# An antibody Fv against a Rho-binding antiterminator

A lone tryptophan, the only one in its sequence, marks the helix at the centre of this antibody site on the Rho-binding antiterminator from Chitinophaga. Neighbouring strands and loops complete the surface.

The target sequence is: MNNSKITYTPIDCNYYDRLEAWATGQILCHIIFKSTPLQGDLSTYDGYIKNLFTINGEEFMELDNGRHLRLDQLVSVNGIALVQNQCKI

The starting antibody Fv is: VH: QVQLVQSGAEVKKPGASVKVSCKASGYDFTIYVMNWMRQAPGQGLEWMGWILHDYGRTKYADKFQGRVTFTLDTSISTAYMELSRLRSDDTAVYYCARGRSGTYAFLYWGQGTLVTVSS VL: DVVMTQSPLSLPVTLGQPASISCRSSQSLLTEYGEQFLHWYLQKPGQSPQLLIYKVSNRASGVPDRFSGSGSGTDFTLKISRVEAEDVGVYYCMQKSIYSATFGQGTKLEIK

Here is the predicted structure of the unmutated complex.
Amino acid sequence: MNNSKITYTPIDCNYYDRLEAWATGQILCHIIFKSTPLQGDLSTYDGYIKNLFTINGEEFMELDNGRHLRLDQLVSVNGIALVQNQCKI
Amino acid sequence: QVQLVQSGAEVKKPGASVKVSCKASGYDFTIYVMNWMRQAPGQGLEWMGWILHDYGRTKYADKFQGRVTFTLDTSISTAYMELSRLRSDDTAVYYCARGRSGTYAFLYWGQGTLVTVSS
Amino acid sequence: DVVMTQSPLSLPVTLGQPASISCRSSQSLLTEYGEQFLHWYLQKPGQSPQLLIYKVSNRASGVPDRFSGSGSGTDFTLKISRVEAEDVGVYYCMQKSIYSATFGQGTKLEIK
Repeated sequence: MNNSKITYTPIDCNYYDRLEAWATGQILCHIIFKSTPLQGDLSTYDGYIKNLFTINGEEFMELDNGRHLRLDQLVSVNGIALVQNQCKI
Repeated sequence: QVQLVQSGAEVKKPGASVKVSCKASGYDFTIYVMNWMRQAPGQGLEWMGWILHDYGRTKYADKFQGRVTFTLDTSISTAYMELSRLRSDDTAVYYCARGRSGTYAFLYWGQGTLVTVSS
Repeated sequence: DVVMTQSPLSLPVTLGQPASISCRSSQSLLTEYGEQFLHWYLQKPGQSPQLLIYKVSNRASGVPDRFSGSGSGTDFTLKISRVEAEDVGVYYCMQKSIYSATFGQGTKLEIK
């Protein structure tokens, strides 16, 4: 059980762009993620990214099953590992 | 630096087709959605749709469904828009544009391609 | 489809004076997560459109701070605190969803 809040650091902007393109294109995604940000047991999901959104500087995806993931919960999507290097907008 | 360079102006007869090219440089062409817009003389901008390299995905605005086709040639980083069965009201400047992460805004635009349809 | 309506369509302004452009959407642009994908572009004479403001109020890189955006729901505003000669052109609002985009009709700003 995660009893602490983990401060969000935005993911690599090129990685975000890849997720956005996959959401836009309705590409079937194989998603590996942690149960809590940066921590927790690994889970998998096969489905679609329905939306990407930001709340108070934290970036999220909504999956087609209604589940929300903060983007730093990601381990990989479609075999591409999460990258934490950031780019300026 | 990101650049989108479009093909030159075209003059067409009604009923013909036109194919406009958009050559991209300065980024990984294969991971970004390419959008197409047009602008009739003295009129506003109109979104036509988009294409994504992965799995050949496209979306066409309802107005253009059945007349427009988007394609890509990734070997030369070039997107194409073909509009068929041209009418005089298809006279417009056609633009390609690429989005910016997290915004859905079009940050990078081609210089535009004037297509004139006249009898 | 979401319809975007701008006013005024023609905006003559004296140099150094403020300008304000309204944009209204036929549906609320507020997502369930509090985001609004409403953007503003400037098309200077003879040029392609350029992004000014994204997501209601964020200035794009290189855009002067005399440009500001505001609004929520269906009503949005672009303001120029002091109009300069280089601001001449046509201003467009645009909404974008993951599925589609819709532009307003444009507002032609010119120096009187």

All structures and binding outcomes here come from computation, not from measurement. Residues are numbered sequentially along each chain, not by an antibody convention. Each variant is compared with the template, meaning the best design up to that point.

## 1. Heavy-chain W50K

Heavy-chain Trp50, in CDR-H2, lies against target Thr24 and Gly25 at the end of the helix. With W50K in place, predicted binding is far weaker than for the template. The variant cannot be placed reliably on the target, so its contacts are unknown. A broad ring probably covers these small residues in a way that a flexible, charged lysine cannot.

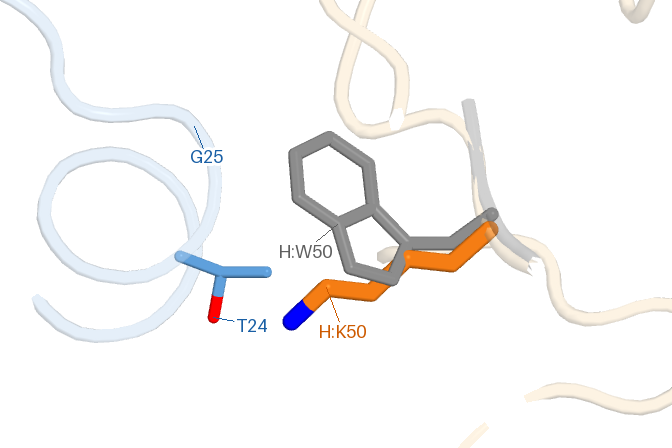
Heavy-chain W50K is laid onto the earlier design's pose, with the old side chain gray, the new one orange, and target Thr24 and Gly25 blue. The close-ups each come from a single predicted structure, whose polar contacts are dashed; the text follows the consensus of the predictions, so the two can differ.

## 2. Heavy-chain G102W

Heavy-chain Gly102, in CDR-H3, only grazes target Tyr16 and Glu20. Computed affinity after G102W stands roughly level with that of the template. The tryptophan meets target Cys13, Tyr16 and Ile89, while heavy-chain Arg100 gains a salt bridge to target Asp17. The cost of accommodating the ring may offset these additions, and the mutation is not kept.

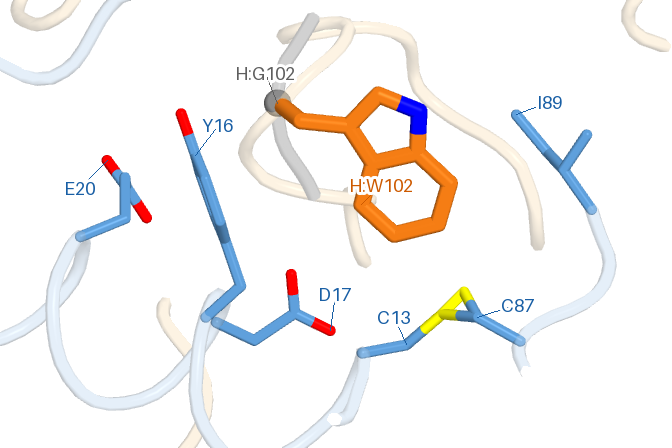
Heavy-chain G102W is shown with target Cys13, Tyr16, Asp17, Glu20 and Ile89.

## 3. Heavy-chain Y55S

Heavy-chain Tyr55, in CDR-H2, rests on target Ile27. The Y55S change is predicted to be neutral for binding. Serine scarcely reaches the isoleucine, which suggests that the ring's packing brings little net benefit. The template stays as it is.

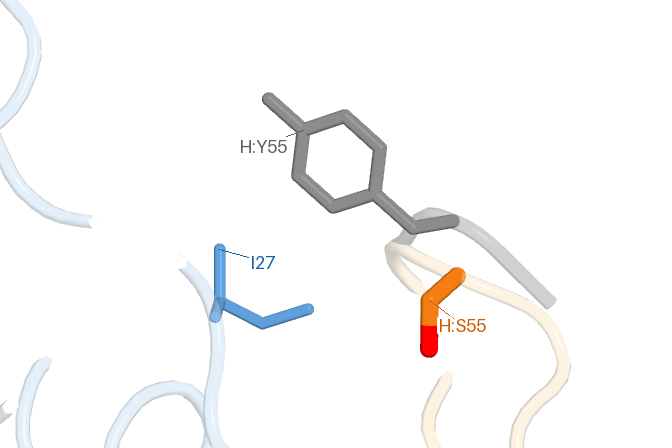
Heavy-chain Y55S appears beside target Ile27.

## 4. Heavy-chain G102R

Lacking a side chain, heavy-chain Gly102 makes only marginal contact with target Tyr16 and Glu20. With G102R in place, modelled binding is far stronger than for the template. Arginine lies along target Tyr16, donates a hydrogen bond to the backbone of Ile11 and forms a salt bridge with Glu59. The likely advantage is that the whole side chain is used: its hydrocarbon stem meets the ring while its charged tip finds polar partners. This variant becomes the template.

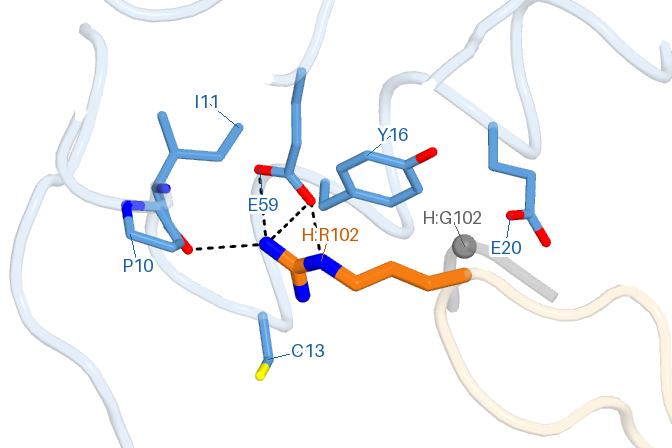
Heavy-chain G102R is drawn among target Ile11, Tyr16, Glu20 and Glu59.

## 5. Heavy-chain R100Q

Heavy-chain Arg100, in CDR-H3, has no lasting contact with the target in this template. Predicted affinity after R100Q is about level with the template's. Glutamine finds no steady partner either, so the positive charge here appears dispensable. Arginine remains.

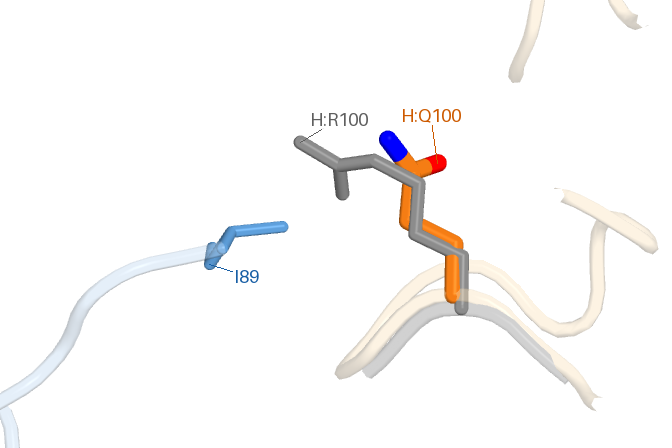
Heavy-chain R100Q is shown with target Ile89.

## 6. Heavy-chain S101I

Heavy-chain Ser101, in CDR-H3, hydrogen-bonds to target Asp17. The S101I change hurts predicted binding badly. Isoleucine presses against target Tyr16 and Asp17 and bonds to the latter through its backbone. Elsewhere, heavy-chain Ile31 loses contact with target Asp17, and heavy-chain Asp28 gains a salt bridge to target Arg18. Crowding a carboxylate with a branched hydrocarbon in place of a small hydroxyl probably costs more than the new contacts return.

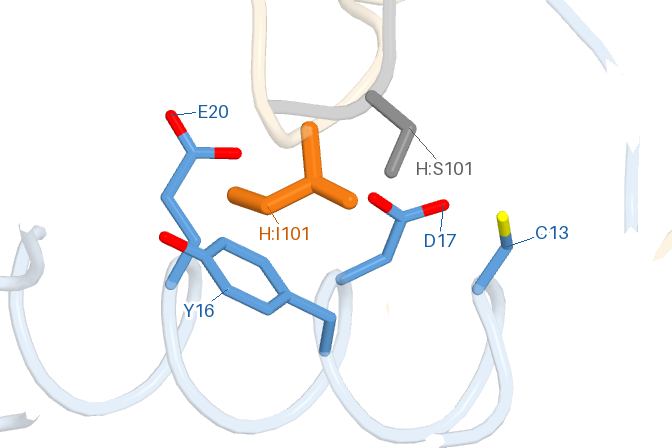
Heavy-chain S101I appears with target Cys13, Tyr16, Asp17 and Glu20.

## 7. Heavy-chain R102L

Heavy-chain Arg102 engages target Tyr16, Glu59 and the Ile11 backbone. With R102L in place, binding is expected to be far weaker than for the template. No dependable arrangement of the complex emerges. Leucine can supply neither a salt bridge nor a side-chain hydrogen bond, a plausible cause of the loss.

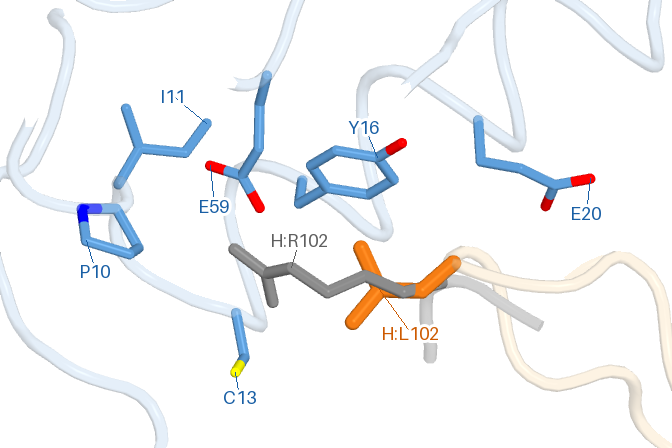
Heavy-chain R102L is drawn with target Ile11, Tyr16 and Glu59.

## 8. Light-chain Y33M

Light-chain Tyr33, in CDR-L1, sits on the target's strands, touching Phe53 and His68 and hydrogen-bonding to Glu62 and His68. Computed affinity after Y33M stands below that of the template. Methionine contacts target Phe53 and Ile55 but lacks the tyrosine's hydrogen bonds, while light-chain Ile98 gains a backbone hydrogen bond to target Thr24. This patch seems to prefer a side chain that combines a nonpolar face with a polar tip.

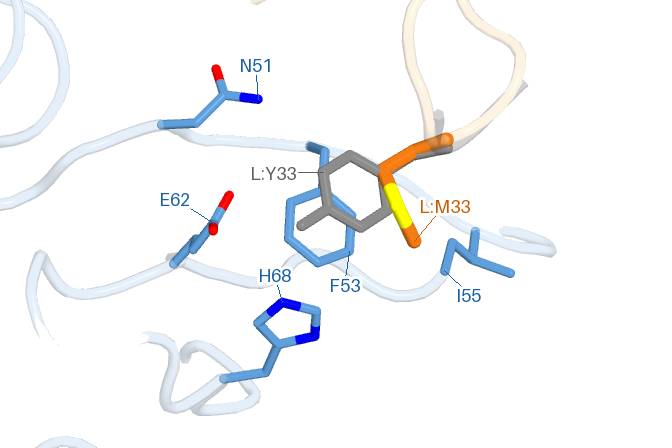
Light-chain Y33M is shown against target Phe53, Ile55, Glu62 and His68.

## 9. Heavy-chain I31L

Heavy-chain Ile31, in CDR-H1, nestles against target Asn14, Asp17 and Arg18. The I31L change hurts modelled binding. Leucine keeps the contacts with target Asn14 and Arg18, but the effects spread. Heavy-chain Tyr32 and Arg57 lose their hydrogen bonds to target Asn14 and the Gln26 backbone, respectively, and heavy-chain Val33 parts from target Ala21. Since leucine and isoleucine are isomers, the position of the branch probably affects how the heavy chain settles along the helix.

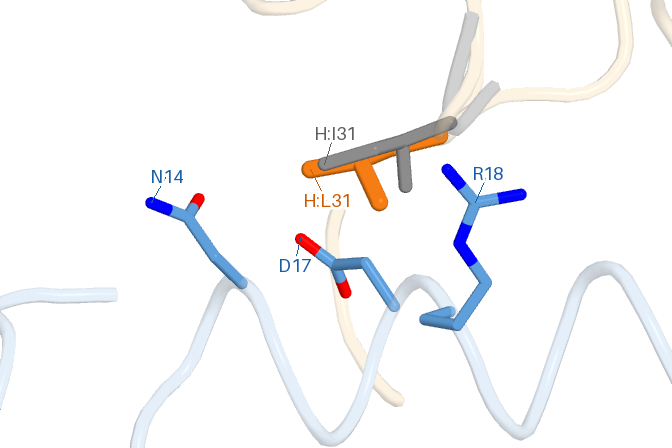
Heavy-chain I31L appears beside target Asn14, Asp17 and Arg18.

## 10. Heavy-chain T103D

Heavy-chain Thr103 lies in CDR-H3 without persistently touching the target. With T103D in place, predicted binding is much weaker than for the template. Aspartate makes no steady contact either. Light-chain Glu35 loses its hydrogen bond to the target Thr54 backbone, and the light-chain Ile98 backbone gains one to target Thr24. These shifts do not explain so large a loss. The new charge may disturb the loop or be unwelcome near an acidic site.

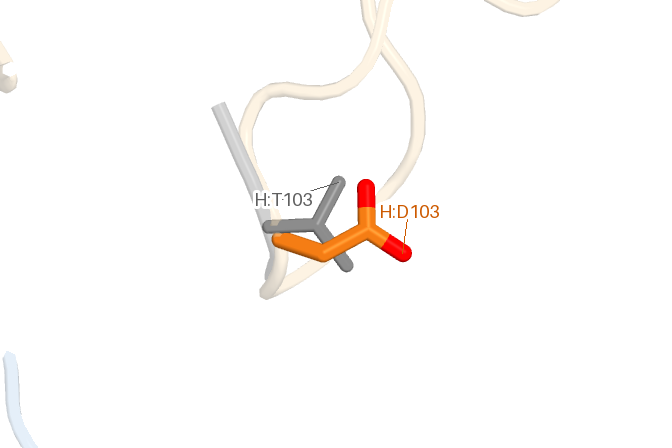
Heavy-chain T103D is shown with no target residue close enough to draw.

## 11. Heavy-chain R102F

Heavy-chain Arg102 combines packing against target Tyr16 with polar links to Ile11 and Glu59. Modelled affinity after R102F stands far below that of the template. Phenylalanine touches target Cys13, Tyr16, Cys87 and Ile89. Heavy-chain Arg100 picks up target Asn14 and Asp17, while heavy-chain Ile31 loses its contact with that aspartate. Aromatic packing appears to be a poor exchange for the polar links, consistent with tryptophan doing no better than glycine.

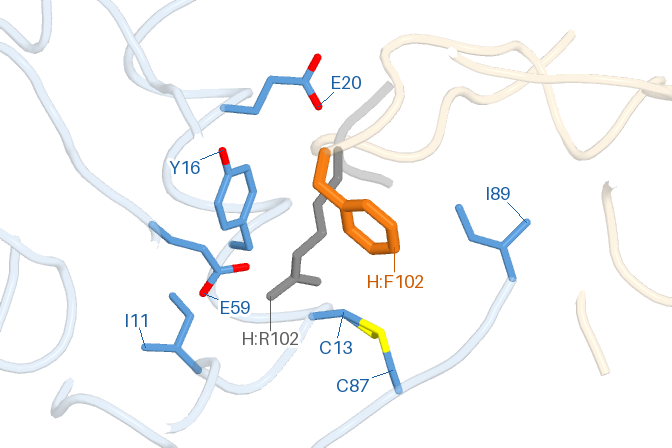
Heavy-chain R102F is drawn among target Cys13, Tyr16, Glu59, Cys87 and Ile89.

## 12. Light-chain Y99T

Light-chain Tyr99, in CDR-L3, leans on target Thr24 and Gln26. The Y99T change is essentially neutral for predicted binding. Threonine has no sustained contact with the target, so the ring's packing probably contributes little. The template keeps tyrosine.

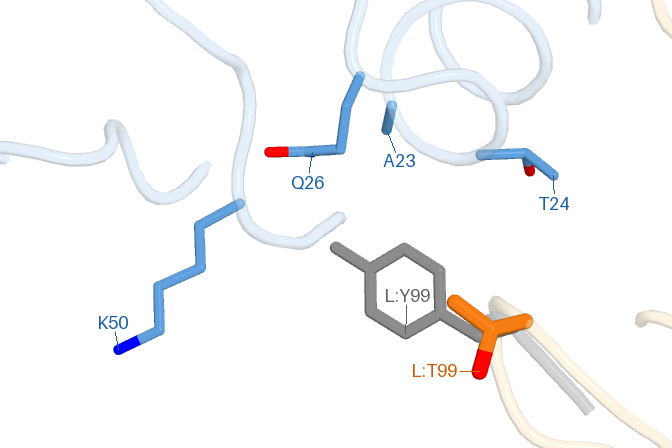
Light-chain Y99T appears with target Ala23, Thr24, Gln26 and Lys50.

## 13. Heavy-chain Y55G

In the current template, heavy-chain Tyr55 touches target Ile27 and Trp22, the lone tryptophan, and hydrogen-bonds to the latter. With Y55G in place, computed binding is stronger than for the template. Glycine only brushes target Ile27, and heavy-chain Asp54 takes over both the packing and the hydrogen bond at target Trp22. Heavy-chain Ile31 and Leu52 give up contacts with target Asp17 and Ile27, respectively.

Serine here is neutral, though on an earlier template, so removing bulk may not be the whole explanation. Glycine's backbone freedom may let the loop present the neighbouring aspartate more comfortably. Y55G joins G102R in the template.

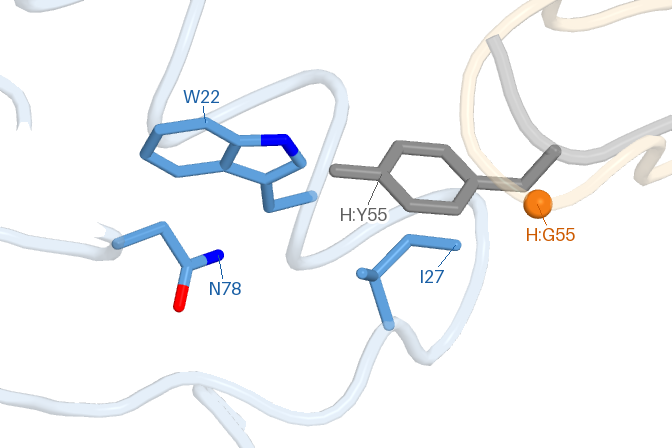
Heavy-chain Y55G is shown with target Trp22, Ile27 and Asn78.

## 14. Heavy-chain Y32H

Heavy-chain Tyr32, in CDR-H1, lies against target Asp17 and hydrogen-bonds to it and to Asn14. Predicted affinity after Y32H stands about level with that of the template. Histidine preserves the interactions with target Asp17 but not the bond to Asn14. A polar ring that serves the aspartate seems sufficient, and the template is unchanged.

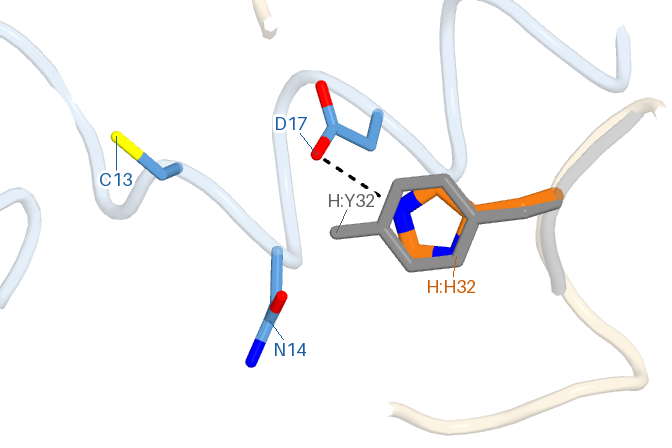
Heavy-chain Y32H is drawn beside target Cys13, Asn14 and Asp17.

## 15. Heavy-chain R102A

Heavy-chain Arg102 still reaches along target Tyr16 to Glu59 and the Ile11 backbone. The R102A change greatly hurts computed binding. Alanine retains only the contact with target Tyr16. Heavy-chain Arg100 gains polar links to target Asn14 and Asp17, and heavy-chain Ser101 meets target Tyr16, without making up the deficit. With small, aliphatic and aromatic replacements all faring poorly, arginine's charged, hydrogen-bonding tip is the likely missing feature.

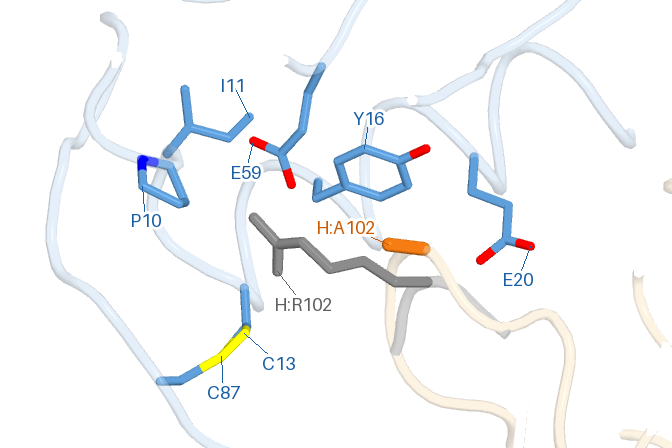
Heavy-chain R102A appears among target Ile11, Cys13, Tyr16 and Glu59.

## 16. Light-chain Y99F

Light-chain Tyr99 continues to rest on target Thr24 and Gln26. With Y99F in place, modelled binding is about the same as for the template. Phenylalanine makes the same contacts, suggesting that the hydroxyl matters as little as the ring. The mutation is not carried forward.

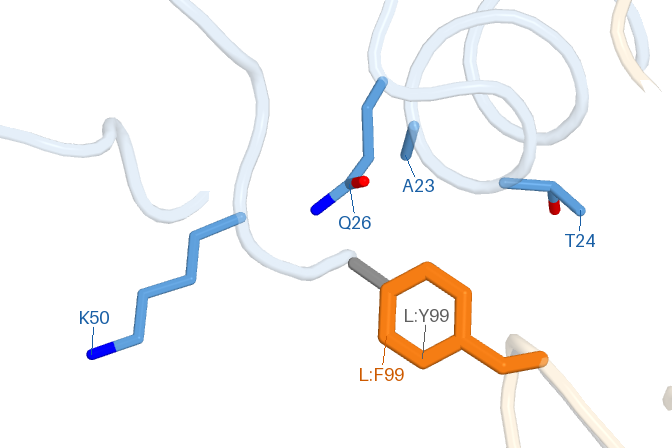
Light-chain Y99F is shown with target Ala23, Thr24, Gln26 and Lys50.

## 17. Heavy-chain Y104R

Heavy-chain Tyr104, in CDR-H3, lies against target Glu20. Predicted affinity after Y104R stands above that of the template. Arginine forms a salt bridge with that glutamate and hydrogen-bonds to target Asn51 and the Leu52 backbone. Heavy-chain Arg100 also comes to touch target Ile89. The gain probably comes from matching the acid with a positive charge, on a side chain long enough to engage both helix and strand. Y104R enters the template.

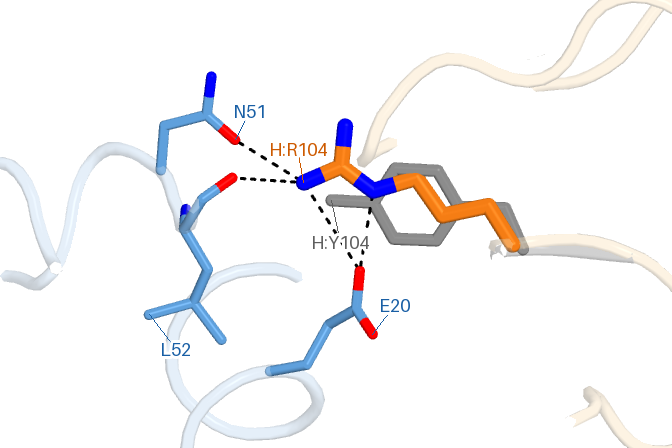
Heavy-chain Y104R is drawn with target Glu20, Asn51 and Leu52.

## 18. Heavy-chain D28L

Heavy-chain Asp28, in CDR-H1, makes only glancing contact with target Arg18. The D28L change is neutral for computed binding. Leucine meets target Asn14, while heavy-chain Arg100 loses touch with target Ile89. These contacts may be minor or may cancel, and aspartate stays.

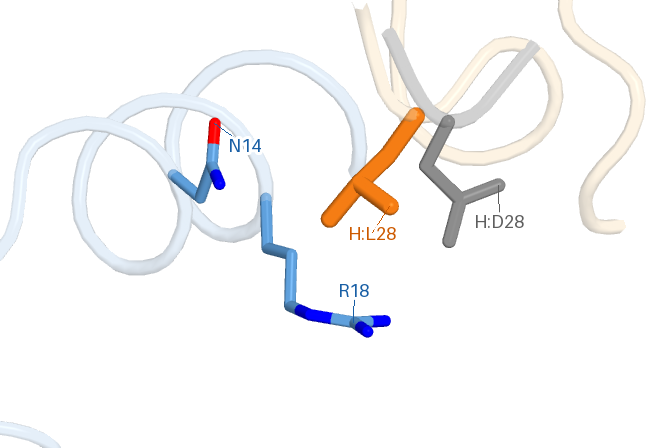
Heavy-chain D28L appears beside target Asn14 and Arg18.

## The resulting design

The best design of the series carries heavy-chain Y55G, G102R and Y104R, with the light chain unchanged. It is predicted to bind far more strongly than the starting Fv, and its interface is modelled with confidence.

Its sequence is: VH: QVQLVQSGAEVKKPGASVKVSCKASGYDFTIYVMNWMRQAPGQGLEWMGWILHDGGRTKYADKFQGRVTFTLDTSISTAYMELSRLRSDDTAVYYCARGRSRTRAFLYWGQGTLVTVSS VL: DVVMTQSPLSLPVTLGQPASISCRSSQSLLTEYGEQFLHWYLQKPGQSPQLLIYKVSNRASGVPDRFSGSGSGTDFTLKISRVEAEDVGVYYCMQKSIYSATFGQGTKLEIK

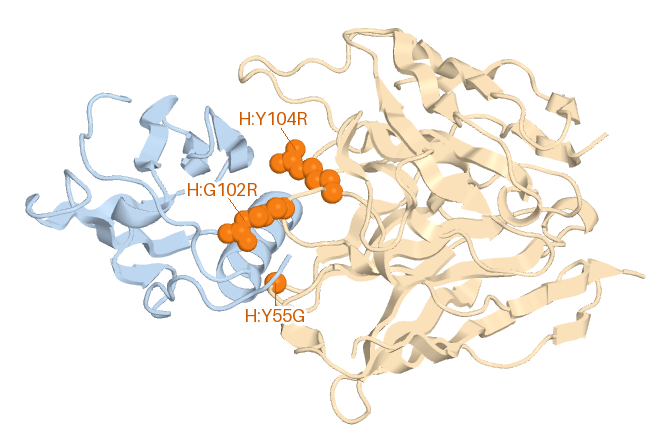
The whole final complex is shown with the target pale blue, the binder pale orange, and side chains that differ from the start as orange spheres.

## What the target asks of a binder

The predictions favor long, positively charged side chains in CDR-H3 where they can reach both an acid and the target's backbone. Heavy-chain Arg102, paired with target Glu59, brings the largest gain, and heavy-chain Arg104, paired with target Glu20, adds to it. Placement seems to count for more than net charge, since heavy-chain position 100 accepts glutamine.

Along the helix, they favor tryptophan at heavy-chain 50 over target Thr24 and Gly25, and isoleucine at heavy-chain 31. Target Asp17 is well served by a small hydroxyl at heavy-chain 101 and a polar ring at heavy-chain 32. Near target Trp22, glycine is preferred at heavy-chain 55, with the adjacent aspartate making the contact. On the strands, light-chain Tyr33 supplies both packing and hydrogen bonds. Heavy-chain 28 and light-chain 99 tolerate the replacements tried.

On the same computed evidence, the heavy-chain changes to avoid are nonpolar substitutes for Arg102, lysine at 50, hydrophobic bulk at 101, aspartate at 103 and even leucine at 31. In the light chain, the change to avoid is trading the polar ring of Tyr33 for packing alone.